# Reading side-chain swaps in a minibinder against a DUF1285 protein

The surface this binder covers, on a DUF1285 domain-containing protein from Gammaproteobacteria, combines a largely hydrophobic helix, neighbouring strands and loops, and a cluster of basic side chains. Every structure and binding outcome described here is a computer prediction, not a measurement.

Target sequence: MSLEQMLRALEQTDRAPTERWDPPYCGEIPLVIKANGDWFYQGSLIKRQKLVKLFASVLSRENDDYFLITPAEKVKIQVEDAPFVITQWHWQEGAKPAVMILTSNIGEQVPLAKSHPLLLHHQVPYVDMGKGLLAKVHRNVLYQWAEFAEAEFQFGVTQYLISSAGEKFVIGSDNMSC

Starting binder, 65 residues: QESPYEKMKKRLEELKKKNPKLNFLVEALIEVVEDDEEDFDEDDEEDFEIFLSFLEKAAEKLEKQ

Predicted complex (target, then binder):
Amino acid sequence: MSLEQMLRALEQTDRAPTERWDPPYCGEIPLVIKANGDWFYQGSLIKRQKLVKLFASVLSRENDDYFLITPAEKVKIQVEDAPFVITQWHWQEGAKPAVMILTSNIGEQVPLAKSHPLLLHHQVPYVDMGKGLLAKVHRNVLYQWAEFAEAEFQFGVTQYLISSAGEKFVIGSDNMSC
Amino acid sequence: QESPYEKMKKRLEELKKKNPKLNFLVEALIEVVEDDEEDFDEDDEEDFEIFLSFLEKAAEKLEKQ
């Protein structure tokens, strides 16, 4: 099994084929994804994770805007920071090279790899969960990674990196001078 | 007296009849509701109402096209 085939097999996401639909824009609804990953409708928390997963399955991003998309309509929602949060991680057993599996607050899993890269935005690490839908790395996860991250000093900056799927990802730096 | 589960199932089955384009999503929602049959209460009904209202509005727009 190739690395690419293994990485595809390790992905556990449940997404509707929203790219196949081109419905009319039908306005905004009072649905907000909070920075901590909680979903609120008209100020009330949506308590059921299974229902949150269903909403997430029709979530789409266009530039910095977020929508729920059905074959009949597209509605805009609000997202405070990123729609997801990485809350857990583990090493895939027997993978060579080593592959880190990331778990989101809604229970989806992706391998940390080129296909789901870790990216810094304003020195905060995010993971692309697919099609530009980002998951913010929870500070507890970042602290755990920091315990084994490798430091590299280049151009006046110390960068901290972790490796997965044969790639290195920067999780932070000590110096942000311009 | 209809349970919250029975009320929700009834609305979903009616929505399924109205609009084939939405059946993919309606069937997914039915599956979630059926997985929770034994634990489905009034708090659950409120949470599912949000997604169901979204789908019902979509069905209304499809009928007018």

The binder meets this surface with its second and third helices and the acidic loop between them. Each variant is built on, and compared with, the best design so far, called the current lead.

## E37R

Binder Glu37 sits in the acidic loop, with no lasting hold on the target. Does E37R show enhanced predicted affinity over the starting design?

No, the two are comparable. Arginine finds no partner either, which probably explains why the charge reversal goes unnoticed. The swap is dropped.

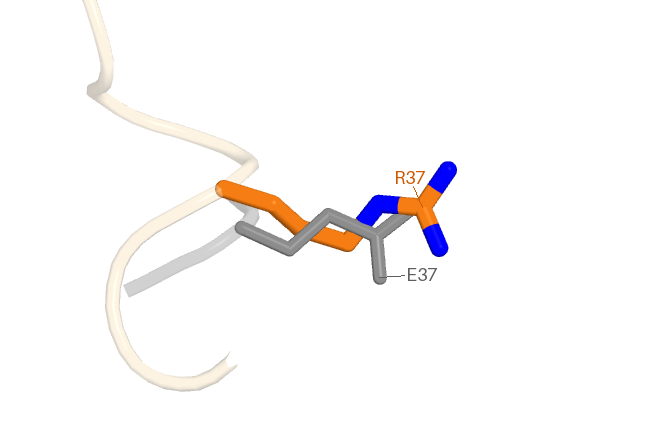
E37R is shown without target residues, as none is near enough; in all close-ups the old side chain is gray, the new one orange and target residues blue. Each close-up shows one of several predicted models, with close polar atoms joined by dashes; the text goes by what most predictions agree on, which may be fewer bonds.

## D43E/D44A

Early in the binder's third helix, Asp43 grazes target Lys47, while Asp44 lies against target Arg48 and forms a salt bridge with it. Does D43E/D44A improve predicted binding?

Yes, and it becomes the current lead. Glu43 still only grazes target Lys47, and Ala44 gives up the bridge. Alanine may help by favoring the helix and easing crowding among acids, but neither swap is tested alone.

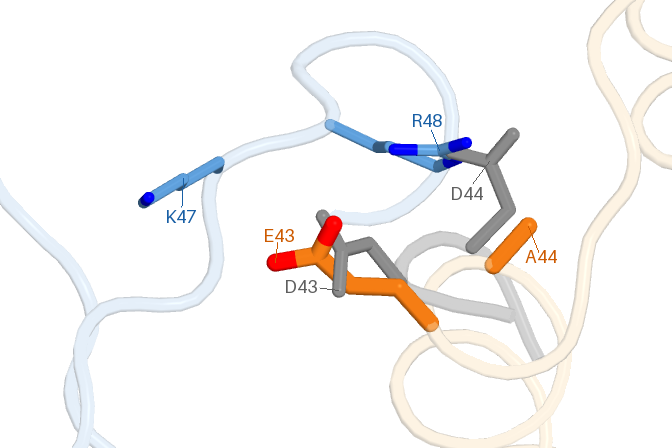
D43E and D44A are shown with target Lys47 and Arg48.

## D47E

In the current lead, Asp47 of the third helix forms a salt bridge with target Arg48. Is predicted binding diminished in the D47E variant?

No, it is greatly enhanced, and the swap is kept. Glu47 retains the bridge, rests against target Ile46 and Lys47, and hydrogen-bonds to the backbone of target Lys47 and Arg48. The extra methylene probably lets the carboxylate satisfy the backbone and the arginine together.

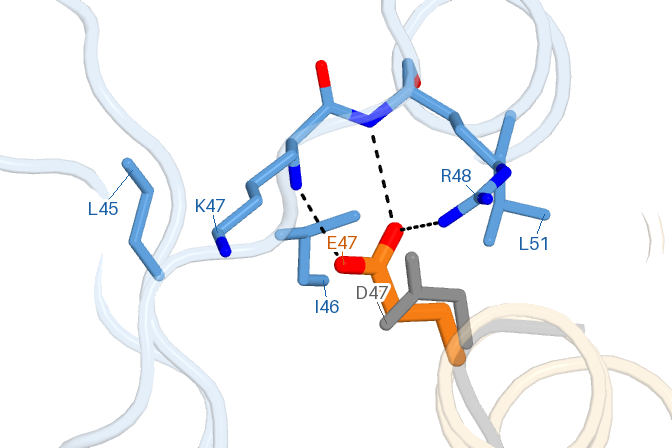
D47E is shown with target Leu45, Ile46, Lys47, Arg48 and Leu51.

## D36T/F51L

Asp36, in the binder's second helix, leans on target Arg48 and pairs with its charge. Phe51, in the third, covers target Leu51, Leu54, Phe55 and Val58. Is D36T/F51L a predicted upgrade?

No, it is a steep downgrade and is discarded. Thr36 loses the salt bridge, and the new leucine falls short of target Val58. Binder Ala28 gains target Leu54, but binder Phe24 and Phe54 lose target Trp21 and Leu68, respectively. Lost charge pairing and looser packing could both contribute.

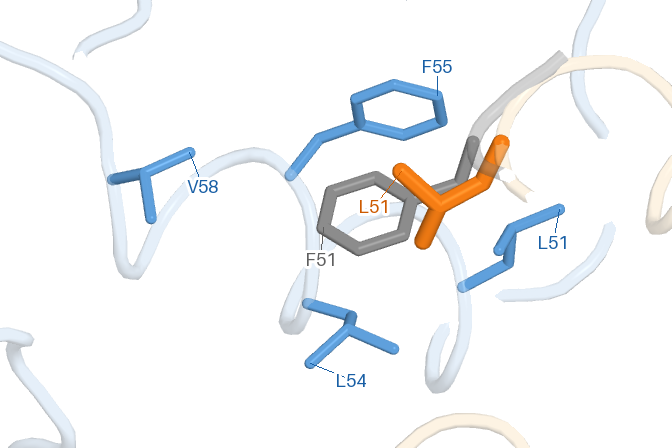
F51L is shown with target Leu51, Leu54, Phe55 and Val58.

## K21F/A58Y/K61M

Lys21 of the second helix brushes target Pro71. In the third helix, Ala58 lightly meets target Thr70, Ala72 and Glu73, and Lys61 rests on target Cys26. In which direction does K21F/A58Y/K61M push predicted binding?

Sharply downward, so the lead stands. Phe21 has no stable partner, while Tyr58 and Met61 settle on target Pro71 and Ala72. Binder Leu22 loses target Pro71, Leu25 loses target Val58, and Glu47 no longer rests on target Lys47. The added bulk may shift the whole binder, though no single swap can be blamed.

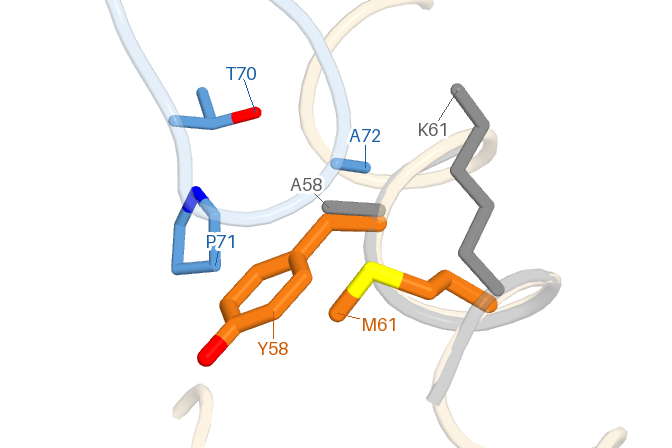
A58Y and K61M are shown with target Thr70, Pro71 and Ala72, with the old binder laid onto the new pose.

## K21E/F48Y/K57S

Binder Lys21 skims target Pro71. In the third helix, Phe48 lies against target Arg48 and Leu51, and Lys57 against target Glu73. Does K21E/F48Y/K57S show enhanced predicted affinity over the current lead?

Yes, and all three swaps carry forward. Glu21 and Tyr48 keep their predecessors' contacts, while Ser57 hydrogen-bonds to target Glu73, as does the backbone of binder Ala58. Binder Asp41 and Glu43 gain salt bridges to target Arg48. Better polar pairing at both ends of the site is a plausible cause, with credit belonging to the set.

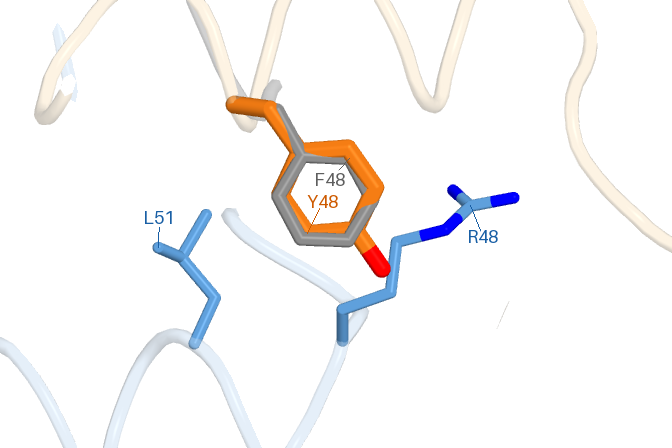
F48Y is shown with target Arg48 and Leu51.

## E2M

Glu2, in the binder's N-terminal loop, makes no regular contact with the target. Does E2M represent an improvement in modelled binding?

No, it is neither better nor worse, and is left out. Met2 is equally unengaged. The salt bridge from binder Glu43 to target Arg48 disappears without evident cost, suggesting that it is dispensable.

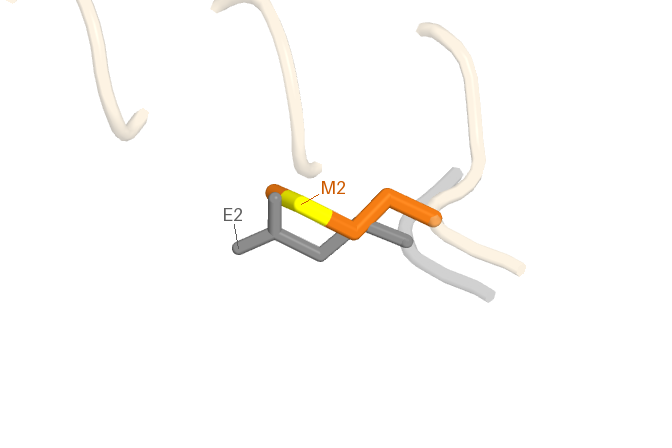
E2M is shown with no target residue close enough to draw.

## A28G

Ala28, in the second helix, just reaches target Leu54. Is predicted binding diminished by A28G?

No, it holds about level, and the lead is unchanged. Gly28 remains marginal while other contacts reshuffle: binder Leu25, for example, gains target Leu54 and Phe55, which binder Leu29 and Ile50 respectively lose. The gains and losses may cancel.

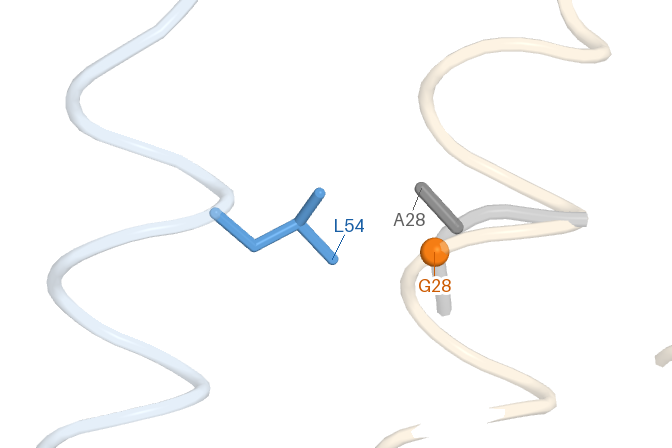
A28G is shown with target Leu54.

## A44Q

Binder Ala44 now sits against target Arg48. Is A44Q an upgrade in the predictions?

No, it is a downgrade, and alanine stays. Gln44 makes only glancing contact, and binder Asp41, Glu43 and Glu47 all lose their salt bridges to target Arg48. A small residue here probably leaves the arginine room to lie among those acids.

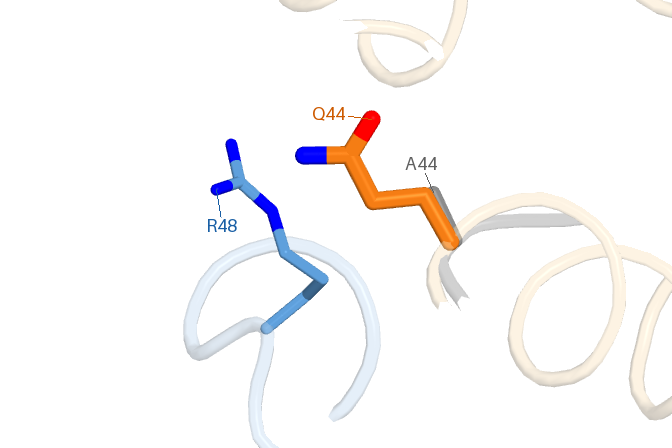
A44Q is shown with target Arg48.

## L29K/A58E

Leu29 of the second helix presses against target Leu54. Binder Ala58 nestles against target Thr70 and Glu73, hydrogen-bonding to the latter through its backbone. In which direction does L29K/A58E push computed binding?

Far downward, and it is set aside. The prediction yields no reliable bound arrangement, so new contacts cannot be read. A lysine on a hydrophobic patch and a glutamate beside target Glu73 are both plausible liabilities.

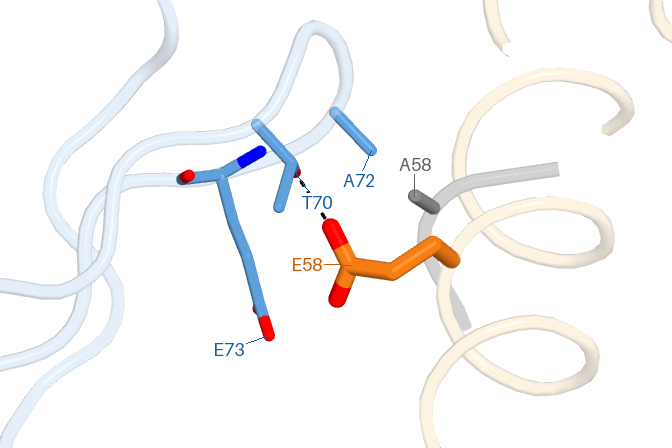
A58E is shown with target Thr70, Ala72 and Glu73.

## D41W

Asp41, in the binder's acidic loop, forms a salt bridge with target Arg48. Does D41W show enhanced predicted affinity?

No, it is diminished, and aspartate stays. Trp41 finds no consistent purchase, and the bridge from binder Glu43 also goes. The swap apparently gives up a useful charge for a ring with nothing to cover.

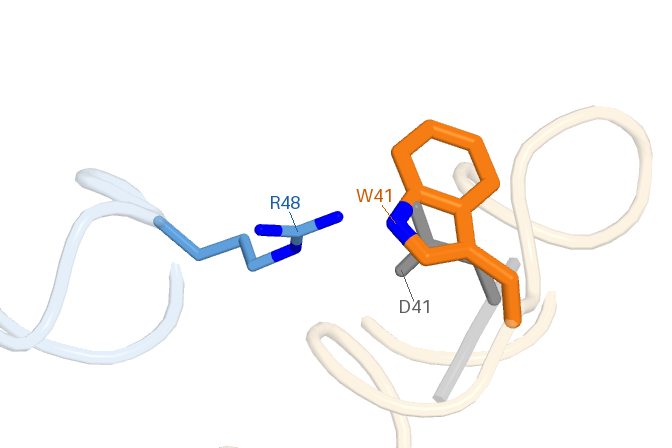
D41W is shown with target Arg48.

## E21Q/A44Q/F54S

Binder Glu21 grazes target Pro71, and Ala44 adjoins target Arg48. Phe54, in the third helix, lies across target Leu68, Thr70, Glu73 and Val75. Does E21Q/A44Q/F54S improve predicted binding?

No, it is a severe regression with no dependable pose, and is dropped. A44Q is already unfavorable alone. Serine at 54 may add to the damage by leaving a largely hydrophobic patch uncovered, but its share is not isolated.

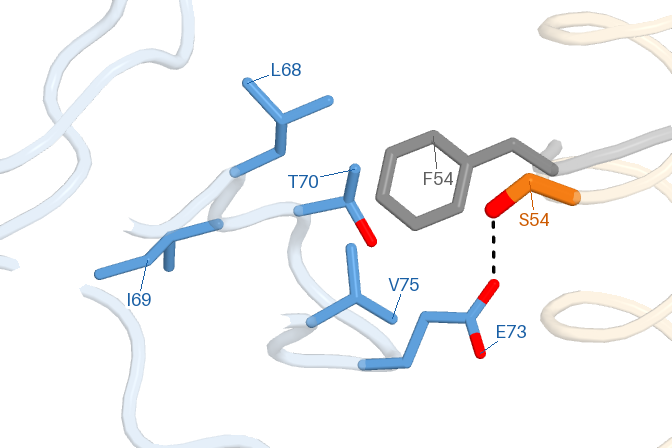
F54S is shown with target Leu68, Ile69, Thr70, Glu73 and Val75.

## D39W/D41I

In the acidic loop, Asp39 brushes target Arg48, and Asp41 pairs with its charge. Is predicted binding diminished in the D39W/D41I variant?

Yes, so neither swap is kept. Trp39 does lie against the arginine, but Ile41 makes no lasting contact, and binder Glu43 loses its bridge. As with D41W, removing the acid at 41 is a likely cost, which the new ring does not appear to repay.

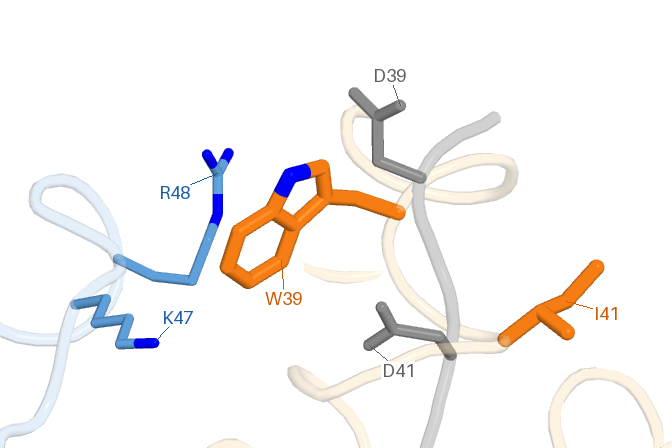
D39W and D41I are shown with target Lys47 and Arg48.

## D36S

Binder Asp36 is another salt-bridge partner of target Arg48. Is D36S a predicted upgrade?

No, more of a sidegrade, and it is not adopted. Ser36 lets go of the target, while binder Ala28 settles against target Leu54. The remaining acids probably suffice for the arginine. This hints that lost charge alone does not explain D36T/F51L, although that variant was built on an earlier lead.

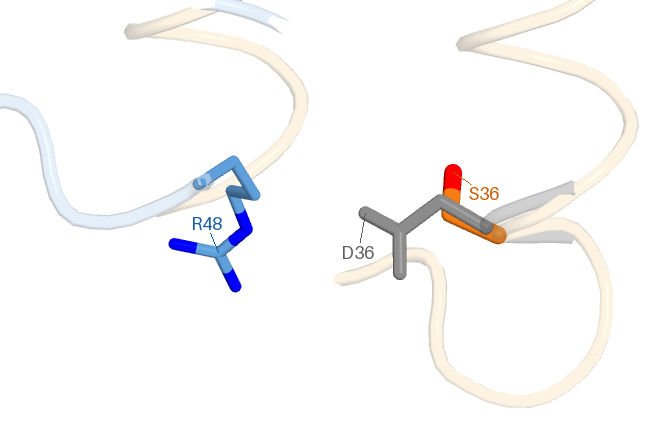
D36S is shown with target Arg48.

## L25F/F51L

Leu25, in the second helix, contacts target Val58 and Thr70, while binder Phe51 covers target Leu51, Leu54 and Phe55. In which direction does L25F/F51L push predicted binding?

Downward, leaving the lead in place. Phe25 trades target Thr70 for Leu54, and the leucine at 51 keeps the same neighbours. Elsewhere, binder Phe54 loses target Leu68, and Ser57 loses its hydrogen bond to target Glu73. Both variants containing F51L fare worse, suggesting that the ring matters, though that swap never appears alone.

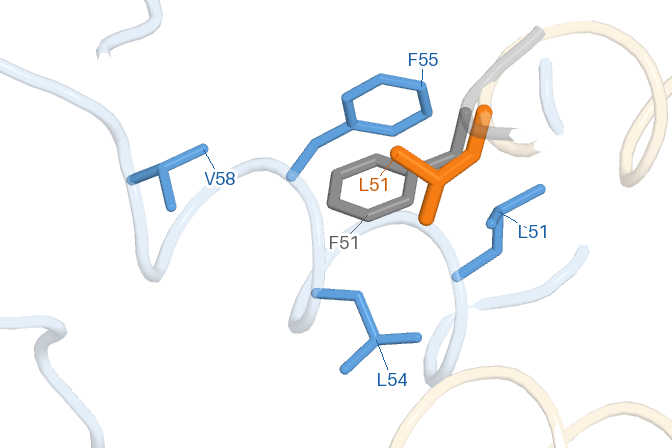
F51L is shown with target Leu51, Leu54, Phe55 and Val58.

## L29M

Binder Leu29 rests against Leu54 of the target's helix. Does L29M show enhanced modelled affinity over the current lead?

No, it is comparable, and leucine remains. Met29 preserves the contact, so another flexible hydrophobic side chain seems to serve equally well. Binder Leu25 takes over target Trp21 from Phe24, and Glu43 loosens its hold without apparent penalty.

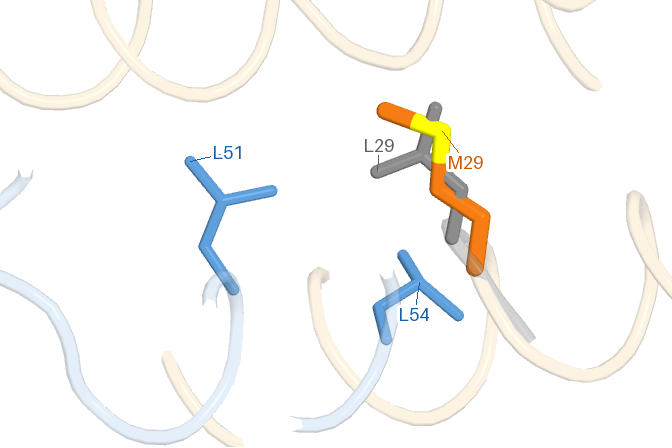
L29M is shown with target Leu51 and Leu54.

## D35E/A44E/E49Q

Asp35 of the second helix forms a salt bridge with target Lys50. In the third helix, Ala44 touches target Arg48, and Glu49 has no regular partner. Does D35E/A44E/E49Q improve predicted binding?

No, it is a large regression and is discarded. Glu35 keeps its bridge and adds packing, Glu44 bridges to target Arg48, and Gln49 stays unengaged. However, binder Asp41 and Glu43 lose their bridges to that arginine. This echoes A44Q and suggests that a longer residue at 44 disrupts the cluster even with a complementary charge, though the other swaps may contribute.

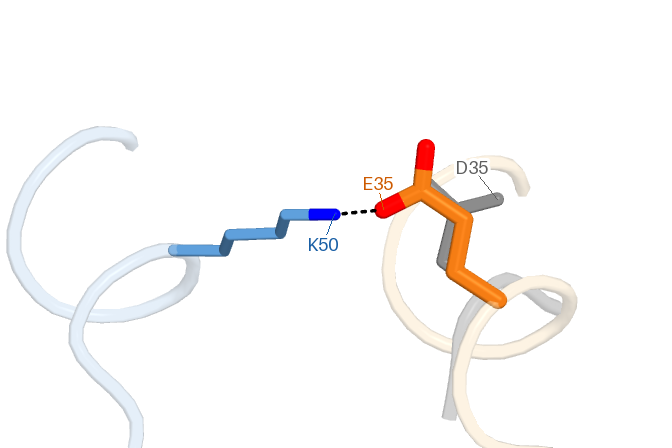
D35E is shown with target Lys50.

## F54L

Binder Phe54 spans target Leu68, Thr70, Glu73 and Val75. Is predicted binding diminished in the F54L variant?

No, it is enhanced, and F54L becomes the current lead. The leucine only lightly touches target Ile29, Phe55, Leu68, Glu73 and Val75. Binder Leu25 replaces Phe24 against target Trp21, while Ala58 loses its hydrogen bond and Lys61 its salt bridge to target Glu73. The contacts do not explain the gain, though a smaller hydrophobic side chain may fit more easily.

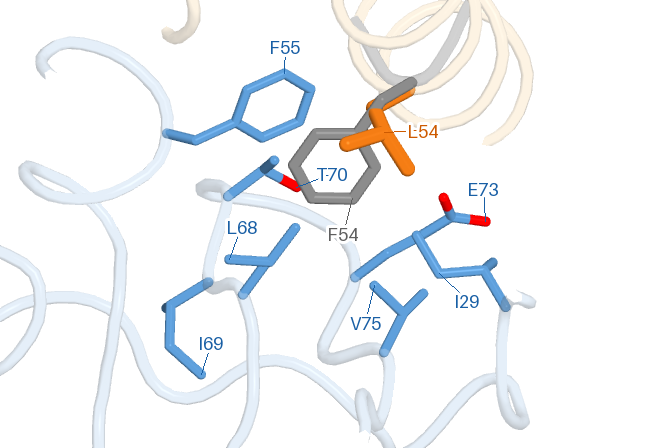
F54L is shown with target Ile29, Phe55, Leu68, Ile69, Thr70, Glu73 and Val75.

## The resulting design

The best design overall carries K21E/D43E/D44A/D47E/F48Y/F54L/K57S. It is predicted to bind far better than the starting design, with a confidently modelled interface.

Final binder sequence: QESPYEKMKKRLEELKKKNPELNFLVEALIEVVEDDEEDFDEEAEEEYEIFLSLLESAAEKLEKQ

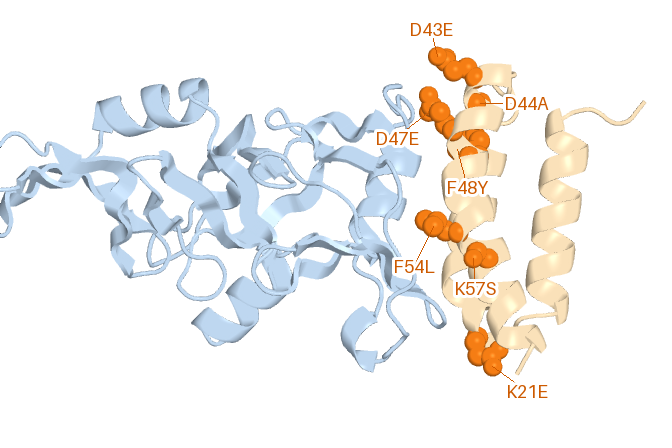
The whole final complex is shown with the target pale blue, the binder pale orange, and side chains that differ from the start as orange spheres.

## What this target wants from a binder

Around target Lys47 and Arg48, the predictions favor well-placed acids. Glutamate at binder position 47, reaching both backbone and arginine, gives the largest gain traceable to one swap. An acid at 41 and alanine at 44 appear to support it, while the bridges from 36 and 43 seem individually expendable. Binder Tyr48 flanks the arginine, and Asp35 pairs with target Lys50.

Over target Leu51, Leu54, Phe55 and Val58, the predictions favor hydrophobic cover: leucine at binder position 25, leucine or methionine at 29, and probably phenylalanine at 51, with Ile50 alongside. Toward the target's strands, they prefer leucine to phenylalanine at binder position 54. Small residues seem to suit 57 and 58 beside target Glu73, although that evidence comes from combined swaps.

The predictions argue against longer side chains at binder position 44 and hydrophobic replacements for Asp41. Less certainly, they disfavor a charge at 29, serine at 54, and bulk or negative charge at 58. The swaps tried away from the interface, at 2 and 37, bring no predicted benefit.